Minibinder design against a Chryseobacterium cyclic nucleotide-binding domain-containing protein

The starting design is a three-helix, 63-residue minibinder that lays its third helix against the target, a cyclic nucleotide-binding domain-containing protein from Chryseobacterium.

Starting design: MNEFYKKVIDDVLKNFDELKKGLGMTDKEGEEFLKEYESRDDQTKAHRGVLIYDAYEQAKKAQ

Target: METLIKSILQHVPLSPEEIAACKSFWTEKILEKGDFLLRNGEVCRYDSYIISGVVKAFCINEENGNEEILFLAIDHWWATDIASFSKQKPSIYNIQAVEKTKLLQISHQSFQKMLREKLIWFNRIYFFS

The two are predicted to dock like this:
Amino acid sequence: METLIKSILQHVPLSPEEIAACKSFWTEKILEKGDFLLRNGEVCRYDSYIISGVVKAFCINEENGNEEILFLAIDHWWATDIASFSKQKPSIYNIQAVEKTKLLQISHQSFQKMLREKLIWFNRIYFFS
Amino acid sequence: MNEFYKKVIDDVLKNFDELKKGLGMTDKEGEEFLKEYESRDDQTKAHRGVLIYDAYEQAKKAQ
């Protein structure tokens, strides 16, 4: 939370009320080692930012059952199937914590509310973080 | 998936003037956006590209 707020404040001054509103869109989530954030076939309902930790995004190879890693994400990366999140359609891959991971999440519903309200700090969260 | 990322990135760059105007960015804000956008890896570019198009579509509906 603090990292995102600091990034926004570097570019746009916010009142205490605006800071509180910004924080209200995000929730913390903790994944233990091995926890799944997203499974293949689920709709990705959250855009997830890594505060600390490591996740892997992967598919299962149908021929041999092995994991095929698409990407690893660490501190300050997004851990999201962005196509699934944007379109609200089933994900094509899995996202799993490799170690204990702390996330900030915004739901698709809250993200759409941010867009409708044209909140000025939206650009700072996504375009400069 | 690389083809999806590449398509999103190409669309952002090709259509940036329209995106900038639809989102109400000043020319200075647009220049800063592109500088930062082009400095990032393809995964980050695709993530931001998908979301900026979502924002653009929402802004057009509000007109």
């Amino acid at each position: 939370m603090e990292t995102l707020i600091k990034s926004i404040l570097q570019h746009v001054p916010l009142s205490p009320e605006e800071i509180a509103a910004c924080k209200s869109f995000w929730t913390e989530k903790i994944l233990e080692k091995g926890d799944f954030l997203l499974r293949n076939g689920e709709v990705c309902r959250y855009d997830s930012y890594i505060i600390s930790g490591v996740v892997k995004a992967f598919c299962i190879n149908e021929e041999n059952g092995n994991e095929e890693i698409l990407f690893l994400a660490i501190d300050h990366w997004w851990a999201t199937d962005i196509a699934s999140f944007s379109k609200q359609k089933p994900s094509i891959y899995n996202i799993q914590a490799v170690e204990k991971t702390k996330l900030l999440q915004i739901s698709h519903q809250s993200f759409q509310k941010m867009l409708r309200e044209k909140l000025i700090w939206f650009n700072r969260i996504y375009f400069f973080s | 998936m690389n083809e999806f990322y590449k398509k999103v990135i190409d669309d952002v760059l090709k259509n940036f003037d329209e995106l900038k105007k639809g989102l109400g960015m000043t020319d200075k804000e647009g220049e800063e956006f592109l500088k930062e956008y082009e400095s990032r890896d393809d995964q980050t570019k695709a993530h931001r590209g998908v979301l900026i198009y979502d924002a653009y579509e929402q802004a057009k509906k509000a007109q």

Along that helix, binder Q43 meets target F71, binder H47 and D54 hydrogen-bond to target D47 and S86 respectively, and binder V50, L51, I52 and A55 cover a hydrophobic surface that includes target I82, F111, F122, Y126 and F127. Helix 1 touches target A83, and helix 2 reaches target F127 and F128. All structures and binding effects described here are computed predictions, not laboratory measurements. Each step mutates the template, meaning the best design so far.

Step 1. Q43->H replaces the helix 3 glutamine resting on target F71. Predicted affinity increases, and the variant becomes the template. Histidine keeps that contact, while binder Y5 gains contacts with target I82 and A83, including a hydrogen bond to the A83 backbone. A flat ring may suit the aromatic neighbor better than a flexible amide does.

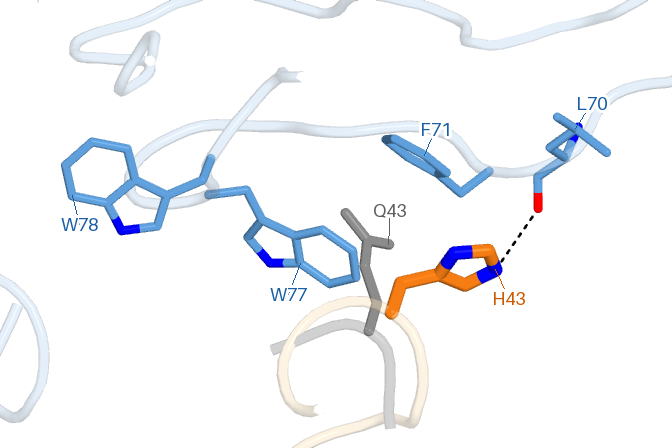
Q43->H, with the old side chain gray, the new one orange, and target L70, F71, W77 and W78 blue. Only one of the repeated predictions is pictured each time, with dashes for its possible hydrogen bonds; the text counts only contacts that most of the models share.

Step 2. D41->P changes a loop residue lying against target W77. The mutation is computed to be unfavorable and is dropped. Proline touches the same tryptophan, so the contacts do not explain the result.

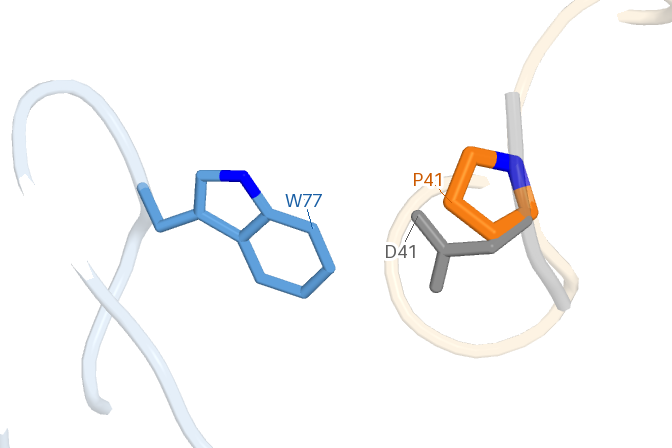
D41->P beside target W77.

Step 3. M25->V, D54->W and A55->M alter a loop contact with target F127, the hydrogen bond to target S86 and a contact with target F122, respectively. Predicted affinity decreases, and the template stands. V25 retains its partner, W54 spreads over target F85, S86, H108, F111 and L115, and M55 adds target L115, N123 and Y126. However, binder R48 loses its hydrogen bond to the target Y126 backbone, and binder L51 leaves target F85 and F122. The two larger side chains may crowd their neighbors off the surface.

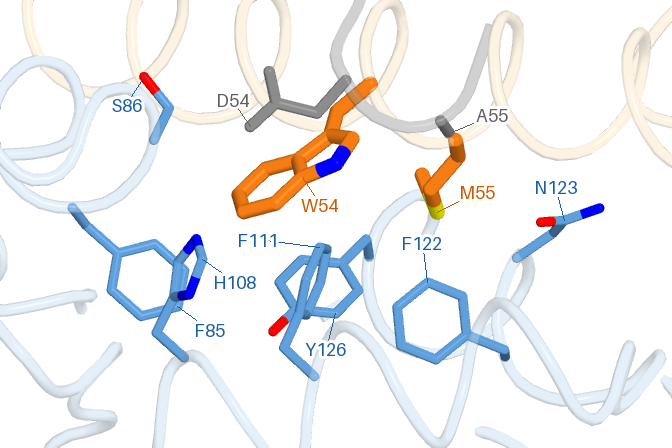
D54->W and A55->M among target F85, S86, H108, F111, F122, N123 and Y126.

Step 4. T44->Q, D54->L and Q58->E all fall in helix 3, where T44 has no steady partner, D54 bonds to target S86, and Q58 touches target L115 and R116. The set is computed to be favorable and is carried forward. Q44 lies against target W77 and hydrogen-bonds to the target W78 backbone, L54 meets target F111, and E58 adds target L119. Binder M25 and E29 also reach target F128. The new bond and a nonpolar residue at 54 plausibly help, though their shares cannot be separated.

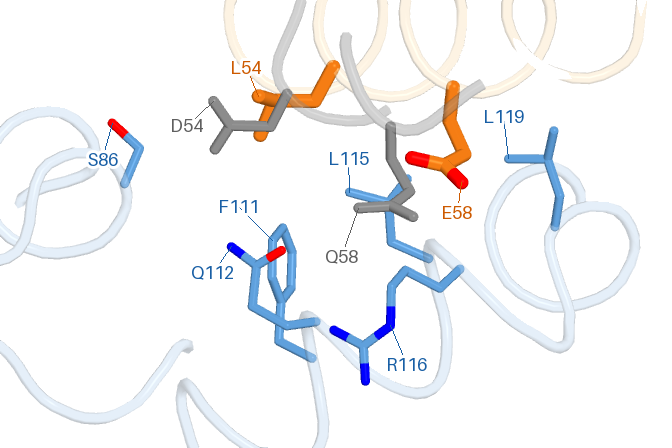
Q58->E and D54->L with target S86, F111, Q112, L115, R116 and L119.

Step 5. D10->K reverses a charge in helix 1, at a position with no lasting target contact. Predicted affinity decreases, so D10 stays. Lysine finds no partner either, while binder M25 and E29 lose target F128 and binder L51 loses target F122. The effect is presumably indirect.

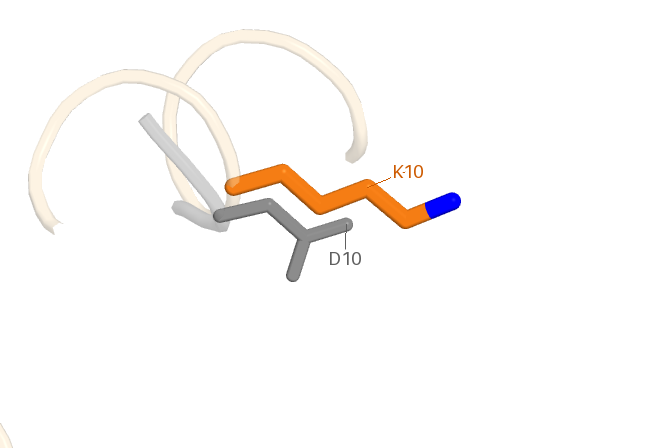
D10->K, with no target residue near enough to draw.

Step 6. E29->G changes a helix 2 glutamate that forms a salt bridge with target R124 and touches target F128. This is computed to be unfavorable and is not kept. Glycine makes neither contact, and binder M25 also parts from target F128. The missing charge pair is a likely cause, although glycine may also loosen the helix.

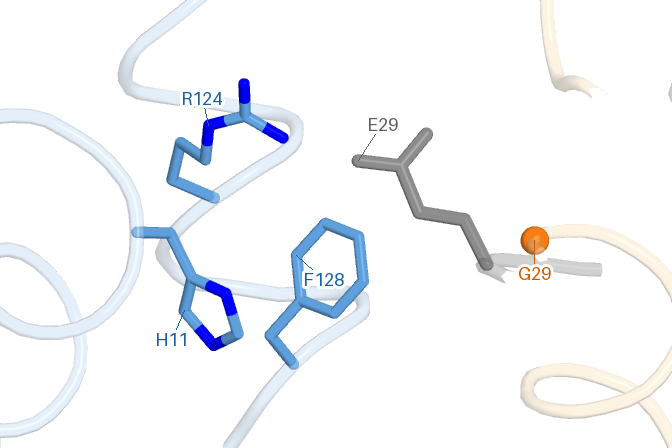
E29->G near target H11, R124 and F128.

Step 7. Y5->F comes with two reversions, Q44->T and E58->Q. Y5 hydrogen-bonds to target D81 and the backbone of target I82 and A83, Q44 engages target W77 and W78, and E58 touches target L115, R116 and L119. Predicted affinity decreases, leaving the template unchanged. F5 only grazes target Y93, T44 has no steady partner, and Q58 gives up target L119. Lost hydrogen bonds at 5 and 44 could both contribute.

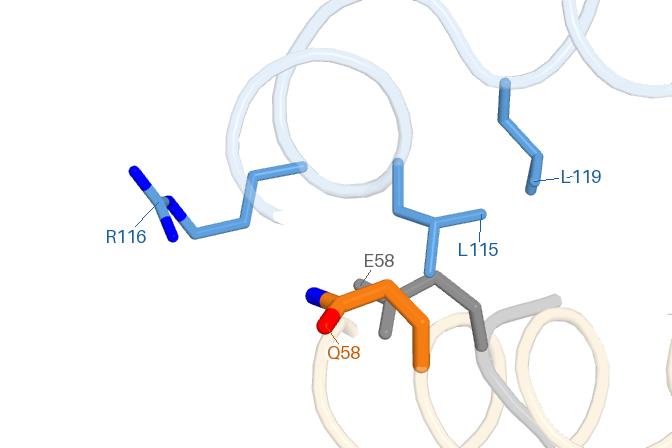
E58->Q beside target L115, R116 and L119.

Step 8. R40->L replaces a loop arginine that has no stable contact with the target. Predicted affinity increases, and L40 joins the template. Leucine makes no stable contact either, so the interface offers no explanation.

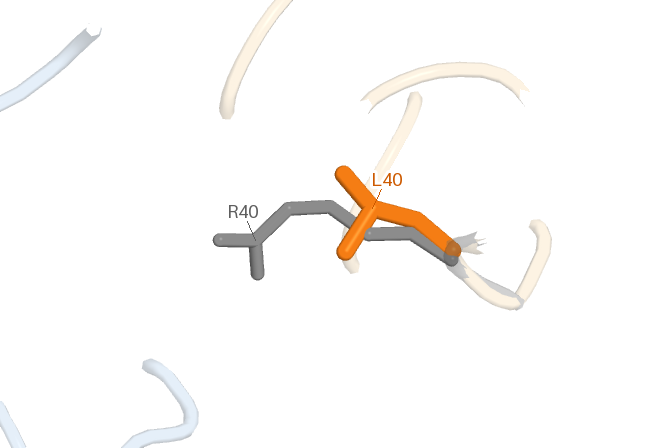
R40->L, with no target residue within drawing range.

Step 9. H43->E is combined with Q44->T and E58->Q. Here H43 touches target F71 and hydrogen-bonds to the target L70 backbone, while Q44 and E58 have the partners given in step 7. The combination is computed to be strongly unfavorable and is discarded. The binder cannot be placed reliably, so its new contacts are unknown. A carboxylate at 43 may fit poorly beside an aromatic ring and backbone carbonyls, but the reversions may add to the loss.

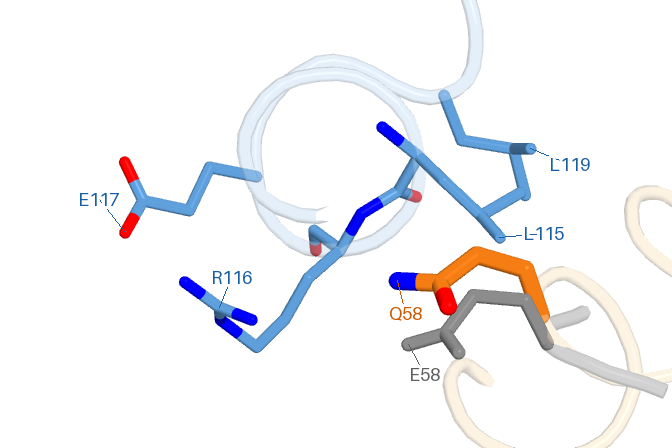
E58->Q, overlaid on the template's pose, with target L115, R116, E117 and L119.

Step 10. Y37->F, D41->P and L54->V change a helix 2 residue without a steady partner, the loop contact with target W77 and the helix 3 contact with target F111. Predicted affinity increases, and all three enter the template. F37 remains unengaged, P41 keeps its partner, and V54 touches target F111 and L115. Binder H43 gains target W77 and a hydrogen bond to the target L72 backbone, and binder Q44 settles against target W78, while binder Y5 loses target D81 and I82. Helix 3 may seat better overall. Since D41->P alone is unfavorable in step 2, either its effect depends on context or the other mutations outweigh it.

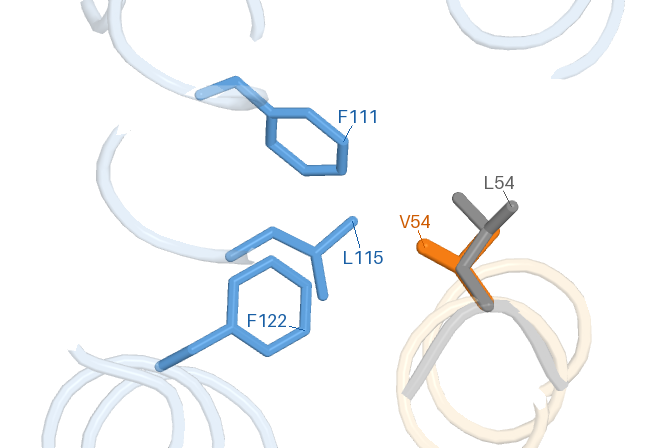
L54->V with target F111, L115 and F122.

Step 11. F33->V, H43->I and H47->S replace three rings. F33 rests on target F127; H43 engages target F71, L72 and W77; and H47 bonds to target D47 amid target W78, I82 and Y126. Predicted affinity decreases sharply, and none is kept. No dependable binding geometry emerges, possibly because ring packing and hydrogen bonds are removed together.

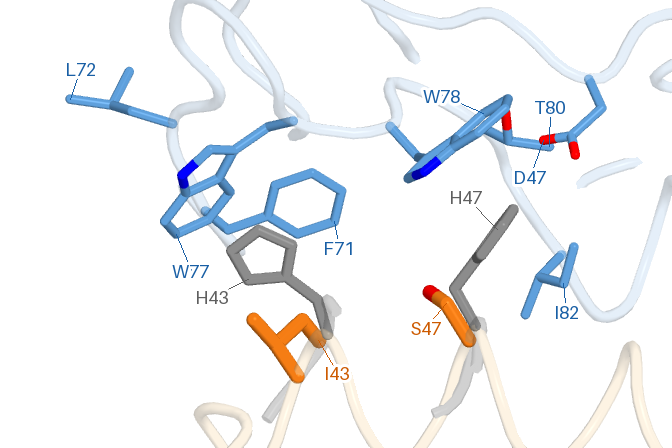
H47->S and H43->I with target D47, F71, L72, W77, W78, T80 and I82.

Step 12. F4->L, Y5->I and Q44->I introduce aliphatic side chains. F4 touches target A83, Y5 now hydrogen-bonds to target Y93, and Q44 lies on target W77 and W78, bonding to the latter's backbone. Computed to be unfavorable, the set is left behind. L4 and I5 make no steady contact, while I44 touches both tryptophans without the bond. The cost may come from either the lost helix 1 contacts or the missing amide.

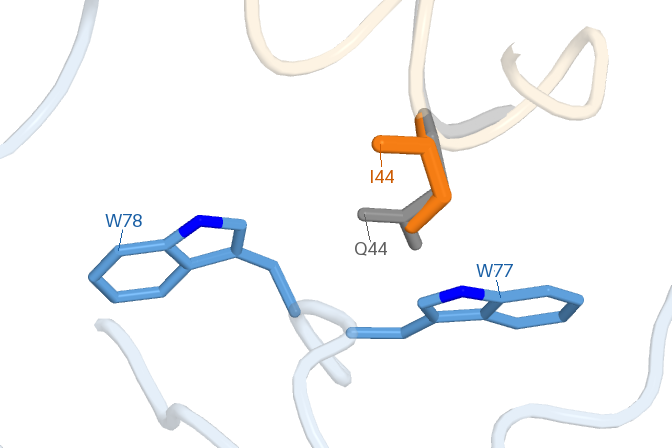
Q44->I against target W77 and W78.

Step 13. H43->N, Q44->T and E58->Q alter the pair contacting target F71, L72, W77 and W78, plus the residue on target L115. There is a large decrease in predicted affinity, and the template holds. N43 retains only target F71, T44 just brushes target W77, and Q58 still meets target L115. The shorter side chains at 43 and 44 probably cannot reach their backbone partners.

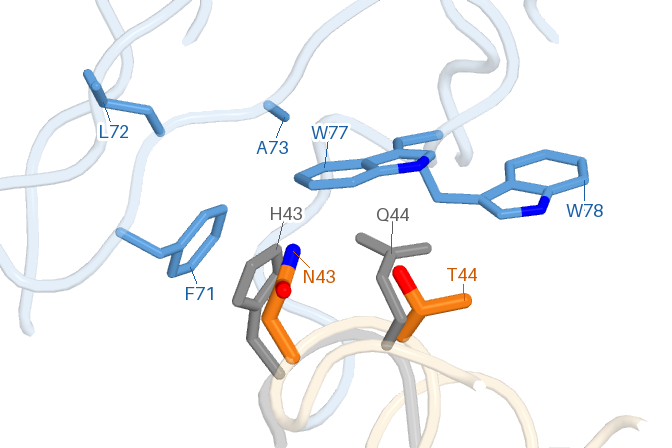
H43->N and Q44->T with target F71, L72, A73, W77 and W78.

Step 14. H47->M changes only the histidine that bonds to target D47 and sits among target W78, I82 and Y126. It is computed to be strongly unfavorable, so H47 remains. The variant has no well-defined position on the target. Hydrophobic bulk apparently cannot stand in for a ring that also hydrogen-bonds.

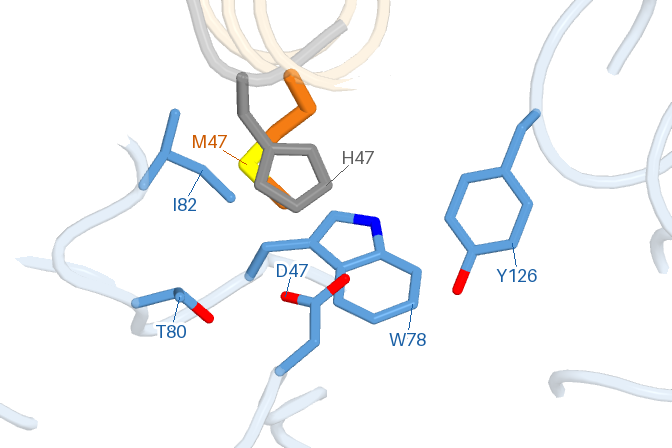
H47->M among target D47, W78, T80, I82 and Y126.

Step 15. E29->Q, Q44->T and V54->R change the residues contacting target R124 and F128, target W77 and W78, and target F111 and L115, respectively. Predicted affinity decreases steeply, and the variant is set aside. Q29 and T44 merely skim target Y126 and W77, R54 keeps only target F111, and binder H43 loses its backbone bond. Lost polar links and a charge on a hydrophobic patch may all contribute.

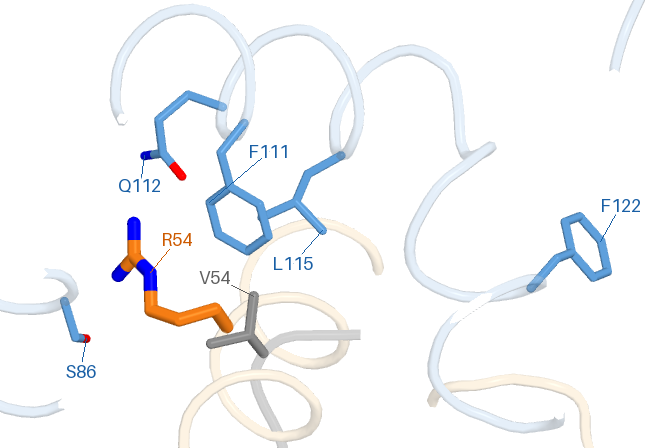
V54->R with target S86, F111, Q112, L115 and F122.

Step 16. Y5->A, E29->G and H43->K replace the side chains bonded to target Y93, target R124 and the target L72 backbone. Together they are computed to be highly unfavorable and are not adopted. The binder's placement becomes uncertain, perhaps because all three helices lose an attachment at once.

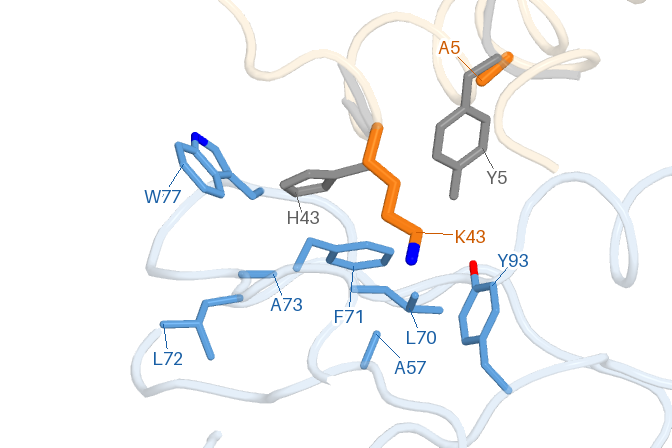
H43->K and Y5->A, overlaid on the template's pose, with target residues including F71, L72, W77 and Y93.

Step 17. L51->Y enlarges a helix 3 residue lying against target F111, Y126 and F127. Predicted affinity decreases, and leucine is retained. Tyrosine hydrogen-bonds to target D47 and reaches target W78, I125 and F128, but leaves target F127. The binder shifts: its M25 and E29 lose target F128, and its H43 loses the bond to target L72. The larger ring seems to gain its contacts by displacing better ones.

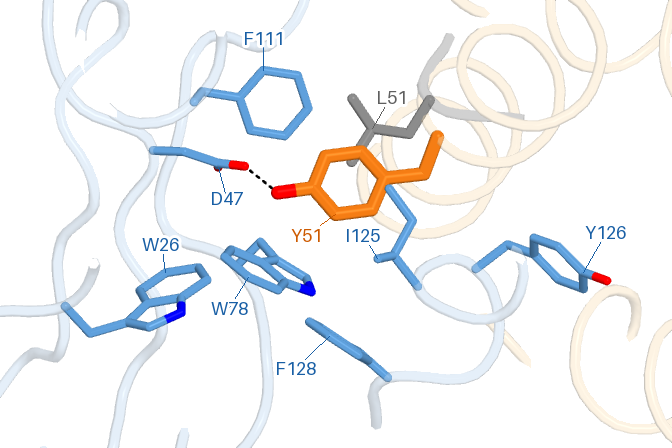
L51->Y with target W26, D47, W78, F111, I125, Y126 and F128.

The best design is the template from step 10, with predicted affinity far above that of the starting design. It carries Y37->F, R40->L, D41->P, Q43->H, T44->Q, D54->V and Q58->E, and its interface is modelled with confidence.

Final design: MNEFYKKVIDDVLKNFDELKKGLGMTDKEGEEFLKEFESLPDHQKAHRGVLIYVAYEEAKKAQ

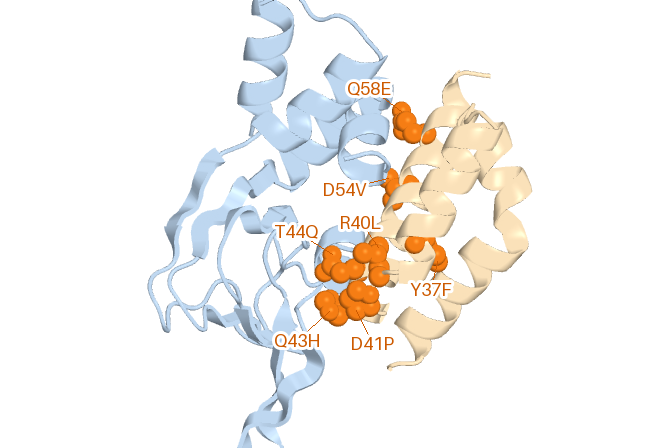
The final complex, with the target pale blue, the binder pale orange and side chains that differ from the start as orange spheres.

Against this target, the predictions favor a helix that combines hydrogen bonding at one end with compact hydrophobic packing farther along. The clearest preferences are histidine at binder position 47, facing target D47, and at 43, beside target F71 and W77. Glutamine at 44 reaches the target W78 backbone, and valine or leucine at 54 suits target F111, though both readings rest on grouped mutations. Binder V50, L51, I52 and A55 cover the rest of the hydrophobic surface. On the flanks, the predictions favor glutamate at 29 opposite target R124 and, less certainly, tyrosine at 5. They disfavor removing these hydrogen bonds or the salt bridge, enlarging 51 to tyrosine, and probably placing bulky or charged residues at 54, even when a larger side chain touches more of the target.